# Tuning a minibinder against an MbcA/ParS/Xre antitoxin family protein

The starting design is a 69-residue minibinder that lays two helices across a mostly helical site on its target, an MbcA/ParS/Xre antitoxin family protein. Every structure and outcome here is computed, not measured.

Target sequence: MTDLEILSSDVIALGNQLRAASLRALEIITVTDGELAEKLLQTFGNADFAASWLVLSQPHFNGKNPLEVLSGGQRDEVVNVLRRIQYGICA

Starting design: SPPPTFQERLQEAQEAALKKARREALEILREKGGADDEEVVEEAKTVFQNTYQEVYTEAFNEILEELLS

At one end, binder L26, L29, A35, K45, F48 and Q49 cover the target's N-terminal stretch, from D3 to L18. In the middle, binder Y56, T57, F60 and N61 meet target F44, S52, W53 and the loop from L56 to P59. At the other end, binder F6, Q7 and L10 gather around target F44 and F49, while binder L64, L67 and L68 rest on the target's C-terminal helix.

Each variant is made from the best design so far, the baseline, and compared with it.

## Y52V

In this binder, Y52V is predicted to reduce binding sharply. Y52, on binder helix 2, only grazes target L18, yet the valine variant has no reliable placement on the target. So light a contact hardly explains the loss. Perhaps the ring supports the binder's own fold, or the β-branched valine suits the helix poorly. The tyrosine stays.

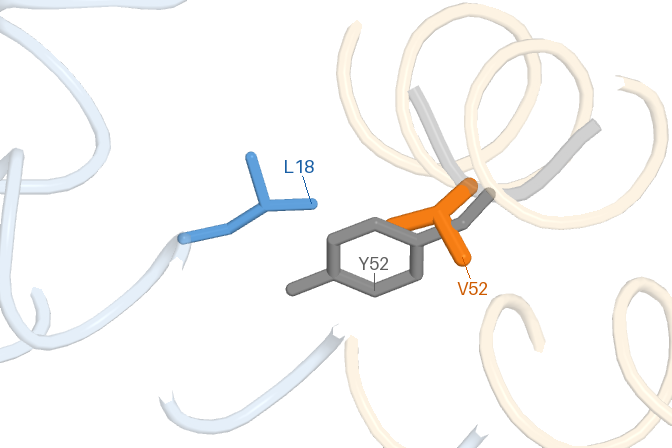
Y52V beside target L18, with the old side chain in gray, the new one in orange and the target in blue. Only one of the repeated predictions is pictured each time, with dashes for its possible hydrogen bonds; the description keeps to bonds found in a majority of the models.

## Q53N

The Q53N variant's predicted affinity is about the same as the baseline's. Shortening this helix 2 amide swaps a glancing contact with target L18 for one with target L56. Elsewhere, binder K45 loses its salt bridge to target D10 and settles against target L14. These shifts may be minor or may cancel, and the change is not kept.

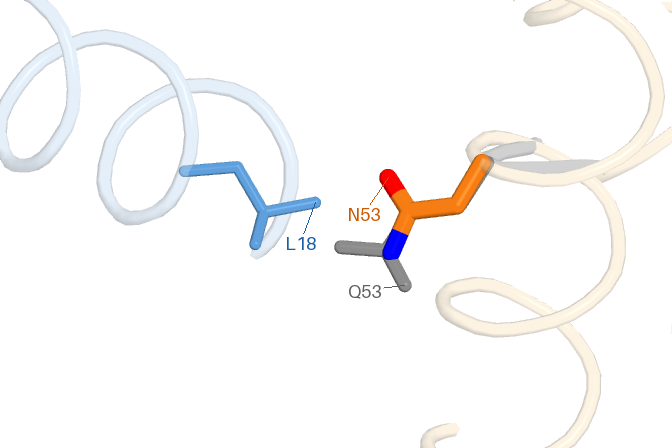
Q53N, shown with target L18.

## F60I and L64N

Together, F60I and L64N are computed to weaken binding severely. In the baseline, F60 on helix 2 nestles among target F44, W53 and L56, and binder L64 covers target I85. The variant finds no convincing bound arrangement. Removing an aromatic ring and putting a polar amide against a greasy surface could each do harm, but the pair cannot be separated. Both are dropped.

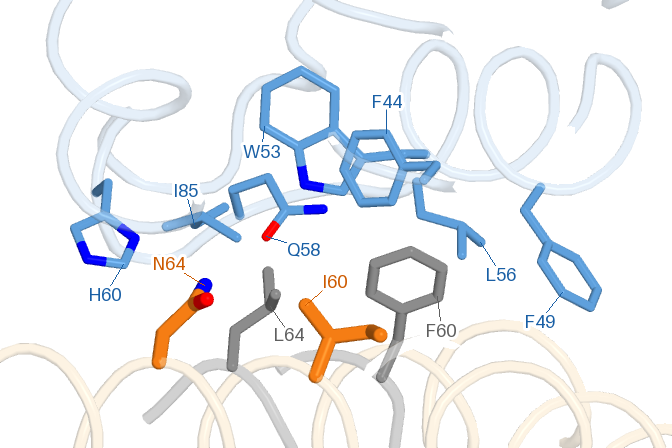
F60I and L64N among target F44, F49, W53, L56, Q58, H60 and I85.

## T57L

T57L is expected to weaken binding greatly. The threonine on helix 2 sits against S57 in the target loop, and with leucine there the complex is no longer modelled with confidence. A plausible reading is that the helix passes too close to the loop to fit a larger side chain. The starting design remains the baseline.

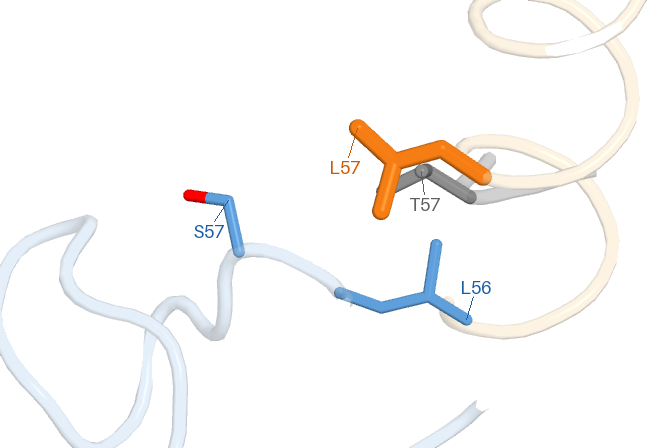
T57L next to target L56 and S57.

## A25Y

The modelled interaction benefits greatly from A25Y. Alanine at this helix 1 position scarcely reaches target L7, whereas tyrosine lies across target V11 and L14. Binder R22, K45 and F48 also pick up contacts with target V11, L14 and G15, respectively, while binder L26 lets go of target L4 and binder A35 loses its hold on target D3.

The ring probably fills an empty space over the hydrophobic face of the target helix, which seems worth more than the contacts lost near its tip. A25Y becomes the baseline.

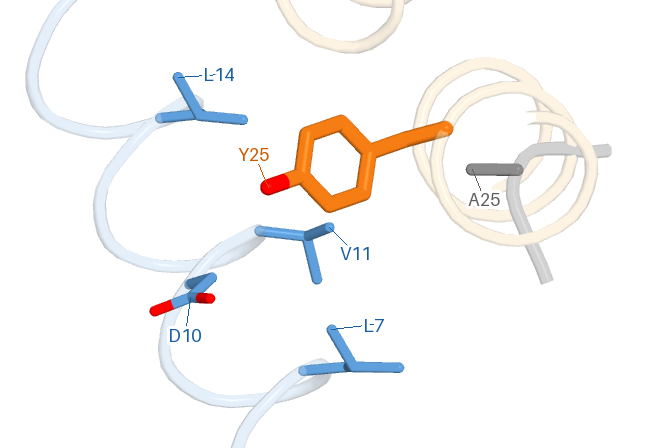
A25Y with target L7, D10, V11 and L14.

## Y25K and N61A

In this binder, Y25K with N61A reduces predicted binding drastically. No dependable pose emerges, so only the old contacts offer clues. Lysine puts a charge where the ring covered target V11 and L14. On helix 2, alanine removes the amide that hydrogen-bonds to target Q58 and the backbone of target S57. Either loss could be responsible, and neither change is kept.

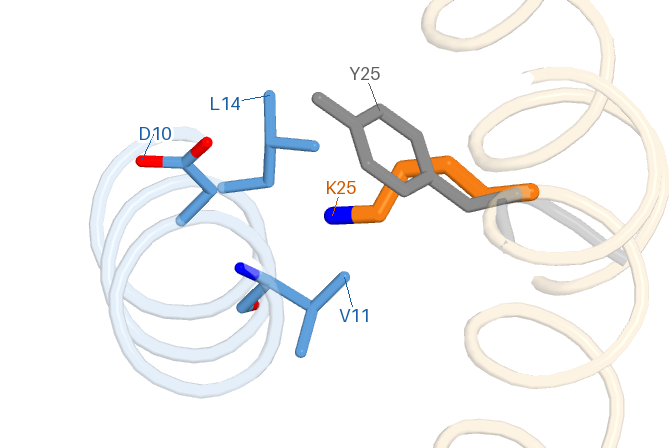
Y25K laid onto the earlier design's pose, with target D10, V11 and L14.

## I28V

The I28V variant's computed affinity is essentially that of the baseline. Neither side chain at this helix 1 position keeps up a contact with the target, which is presumably why trimming one carbon matters so little. The baseline retains I28.

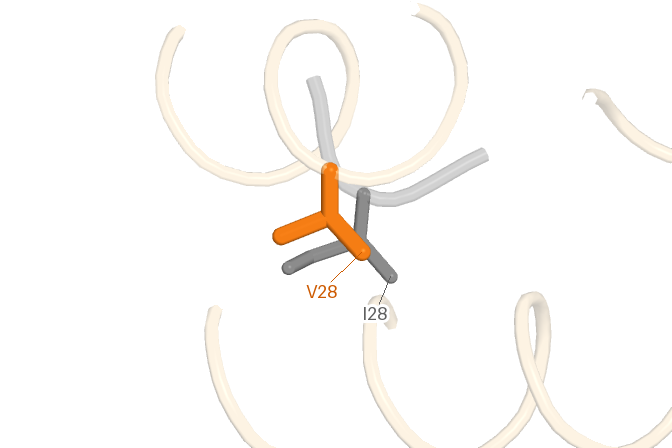
I28V, with no target residue near enough to draw.

## L67V and L68M

L67V and L68M together are predicted to strengthen binding. Both sit at the end of helix 2. Valine keeps the leucine's contacts with target G88 and I89, while methionine holds on to target R84 and I85 and also reaches target H60. Farther off, hydrogen bonds appear from binder Y25 to target D10 and from binder Y56 to target S52.

Methionine's longer, flexible chain is a tempting explanation, though neither change is tested alone. Both join A25Y in the baseline.

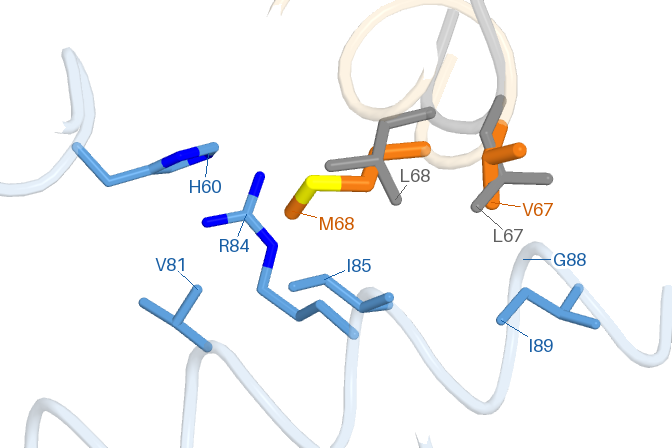
L67V and L68M with target H60, V81, R84, I85, G88 and I89.

## Y56F and T57S

Y56F plus T57S is expected to weaken binding. In the middle of helix 2, phenylalanine still rests on target S52 and L56 but has no hydroxyl to bond with that serine. The binder's new S57 touches target L56 and hydrogen-bonds to the backbone of target S57. The bonds from binder Y25 to target D10 and binder N61 to target Q58 also disappear. The cost may be cumulative, and the pair is set aside.

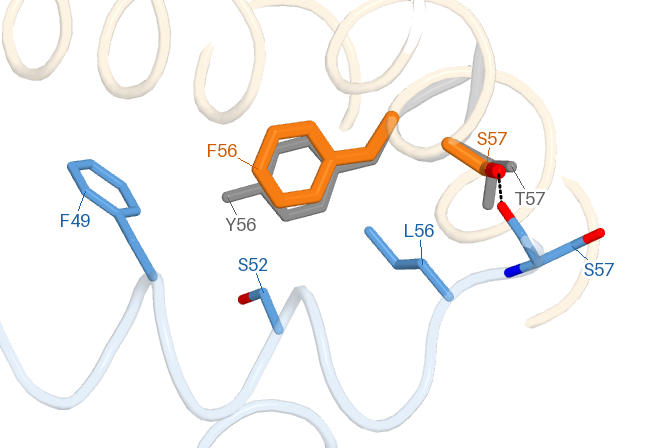
Y56F and T57S near target F49, S52, L56 and S57.

## L18G and R22I

The predicted interaction suffers with L18G and R22I, both on binder helix 1. Binder L18 only brushes target G15, and glycine makes no lasting contact. Isoleucine touches target V11 just as arginine does, while binder F48 loses contact with target G15. These small differences explain little. Glycine may loosen the helix, and β-branched isoleucine could add to that. The baseline stands.

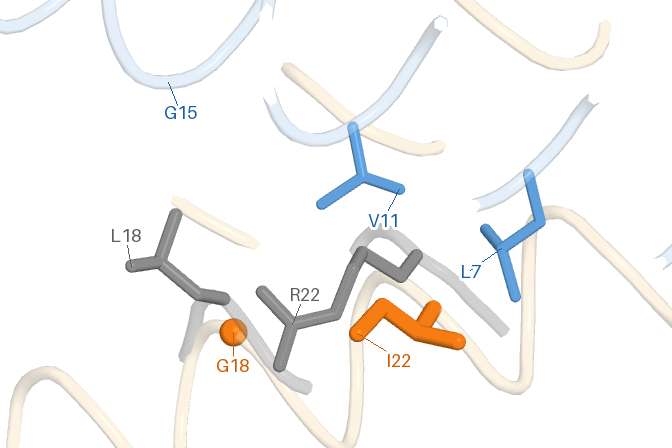
L18G and R22I with target L7, V11 and G15.

## L29V and F60Y

In this binder, L29V with F60Y does not appreciably alter predicted binding. Valine on helix 1 still reaches target L7. Tyrosine on helix 2 stays among target F44, W53 and L56, giving up contact with target S52 and adding a hydrogen bond to the backbone of target F49. Binder Y56 and N61 lose their bonds to target S52 and Q58. The pocket apparently accepts either ring, but neither change is carried forward.

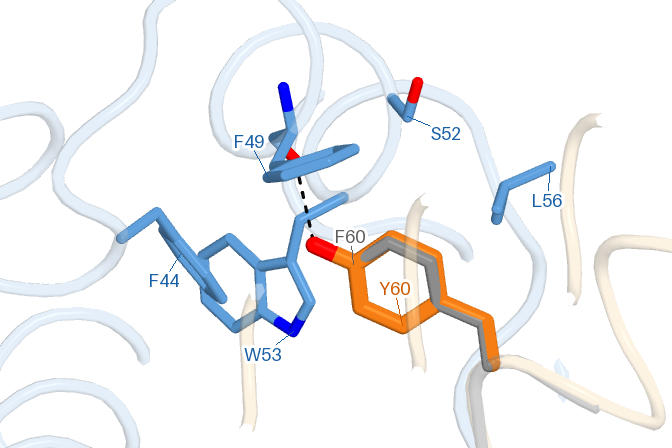
F60Y among target F44, F49, S52, W53 and L56.

## N61Q and V67M

With N61Q and V67M, modelled affinity is far lower than the baseline's. Both lengthen side chains on helix 2. Glutamine keeps the contacts with target Q58 and P59 but misses the backbone of target S57, and methionine only skims target G88 and I89, where valine sat snugly. Binder Y56 also loses its bond to target S52. The backbone bond may need asparagine's shorter reach, although methionine could share the blame. Both are discarded.

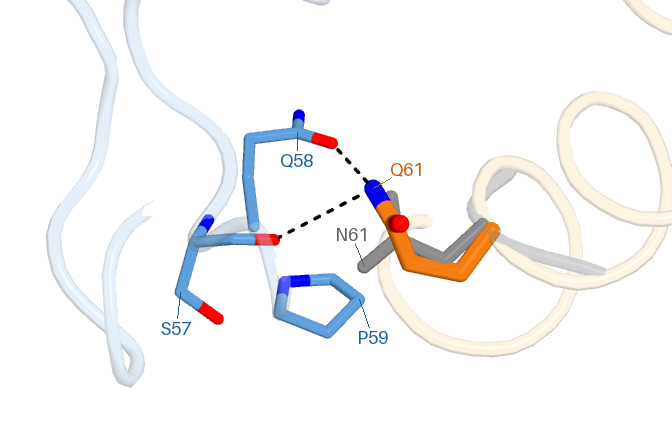
N61Q beside target S57, Q58 and P59.

## R22I and Y25T

R22I and Y25T are computed to weaken binding. Both new helix 1 side chains touch target V11, but threonine gives up the tyrosine's contacts with target D10 and L14, including the hydrogen bond. Binder A35 gains a contact with target L7. Losing the ring fits the lesson of A25Y, though R22I now appears in two poorer variants and may contribute. The pair is not adopted.

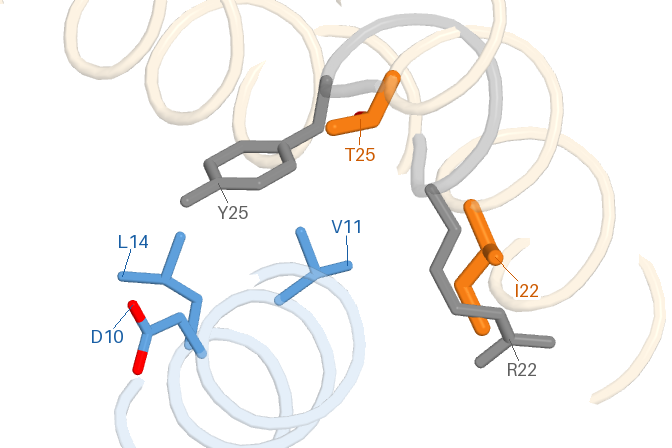
R22I and Y25T with target D10, V11 and L14.

## T57A

T57A is expected to leave binding about as it is. Alanine leans on target L56 instead of S57, and binder Y56 and N61 lose their hydrogen bonds to target S52 and Q58. Those same bonds vanish without net cost in the L29V and F60Y variant, so they look dispensable. Set beside T57L, this suggests that small size matters more here than a hydroxyl. The baseline keeps threonine.

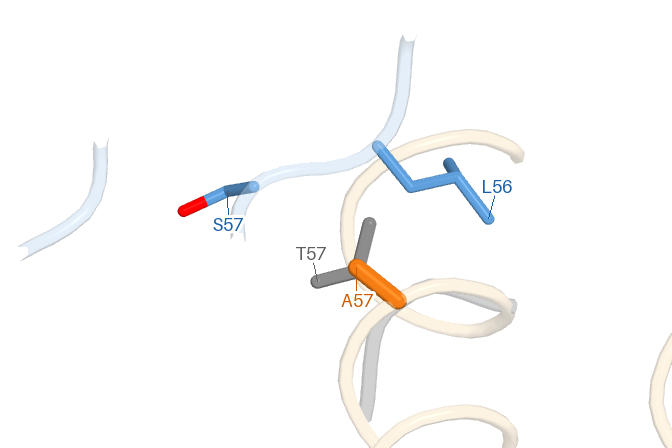
T57A next to target L56 and S57.

## L10F and V67Y

The modelled interaction suffers when L10F is combined with V67Y. On helix 1, phenylalanine meets target F49 as leucine does. On helix 2, tyrosine keeps target I89 but loses G88. A glycine lets a neighboring helix approach closely, so a bulky ring may fit badly there, but the effect of L10F is not isolated. Neither change stays.

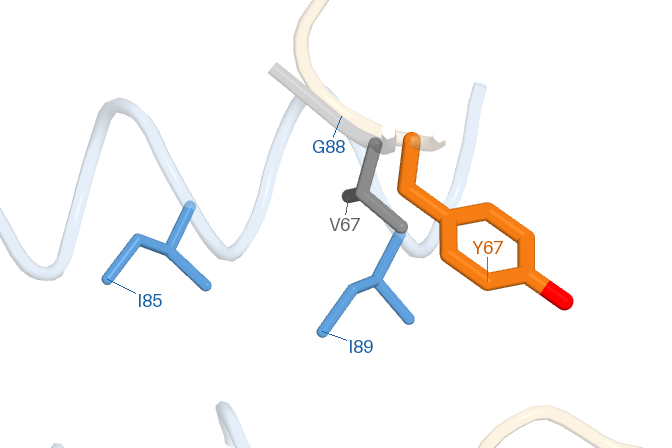
V67Y with target I85, G88 and I89.

## Q14L and R22A

In this binder, Q14L with R22A boosts predicted binding. On helix 1, Q14 lightly touches target F49 and S52, while leucine has no consistent target partner. Alanine preserves the arginine's contact with target V11. The contacts do not explain the gain. Leucine and alanine both favor helices and might steady the binder, but that is conjecture, and neither can be credited alone. Both are kept.

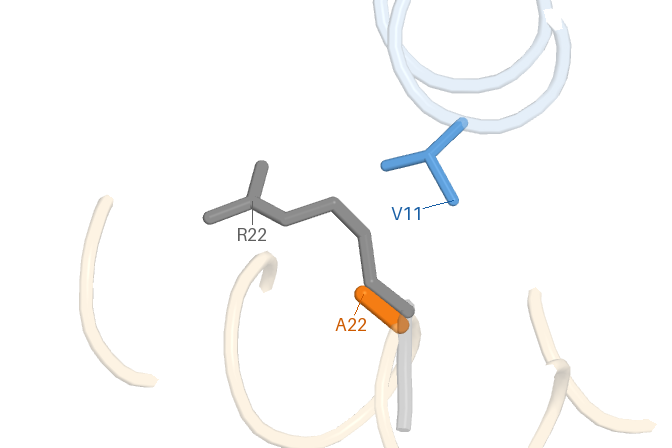
R22A beside target V11.

## The resulting design

The best design overall carries Q14L, R22A, A25Y, L67V and L68M. It is predicted to bind far better than the starting design, and its interface is modelled with confidence.

Final sequence: SPPPTFQERLQEALEAALKKAAREYLEILREKGGADDEEVVEEAKTVFQNTYQEVYTEAFNEILEEVMS

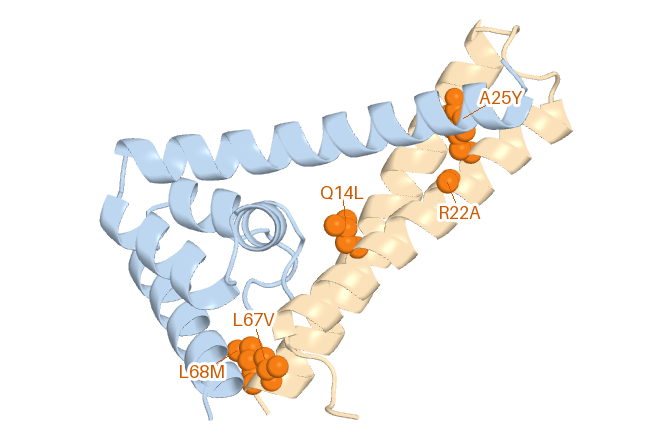
The whole final complex, with the target in pale blue, the binder in pale orange and side chains that differ from the start as orange spheres.

## What this target wants from a binder

The predictions favor a large aromatic residue at binder position 25, where tyrosine covers target V11 and L14 and can hydrogen-bond to D10. This is the only gain traced to a single change. Nearby, binder L26 and L29 cover target L7, and binder F48 and Y52 meet target L18.

In the middle, they favor an aromatic ring at binder position 60 against target F44, W53 and L56, with Y56 alongside, a small threonine or alanine at 57, and asparagine at 61 to reach the target loop's backbone.

At the far end, the favored design is mostly hydrophobic. Binder F6 and L10 cover target F44, F49 and I89, binder L64 covers target I85, and binder M68 spans target H60, R84 and I85. Compact valine is accepted at binder position 67, although it is not among the final model's steady contacts.

The clearest things to avoid are valine at binder position 52 and leucine at 57, each predicted to be very costly alone. Paired changes also argue, less directly, against losing the rings at binder positions 25 and 60, replacing N61, making 64 polar, adding bulk at 67 or putting glycine into helix 1.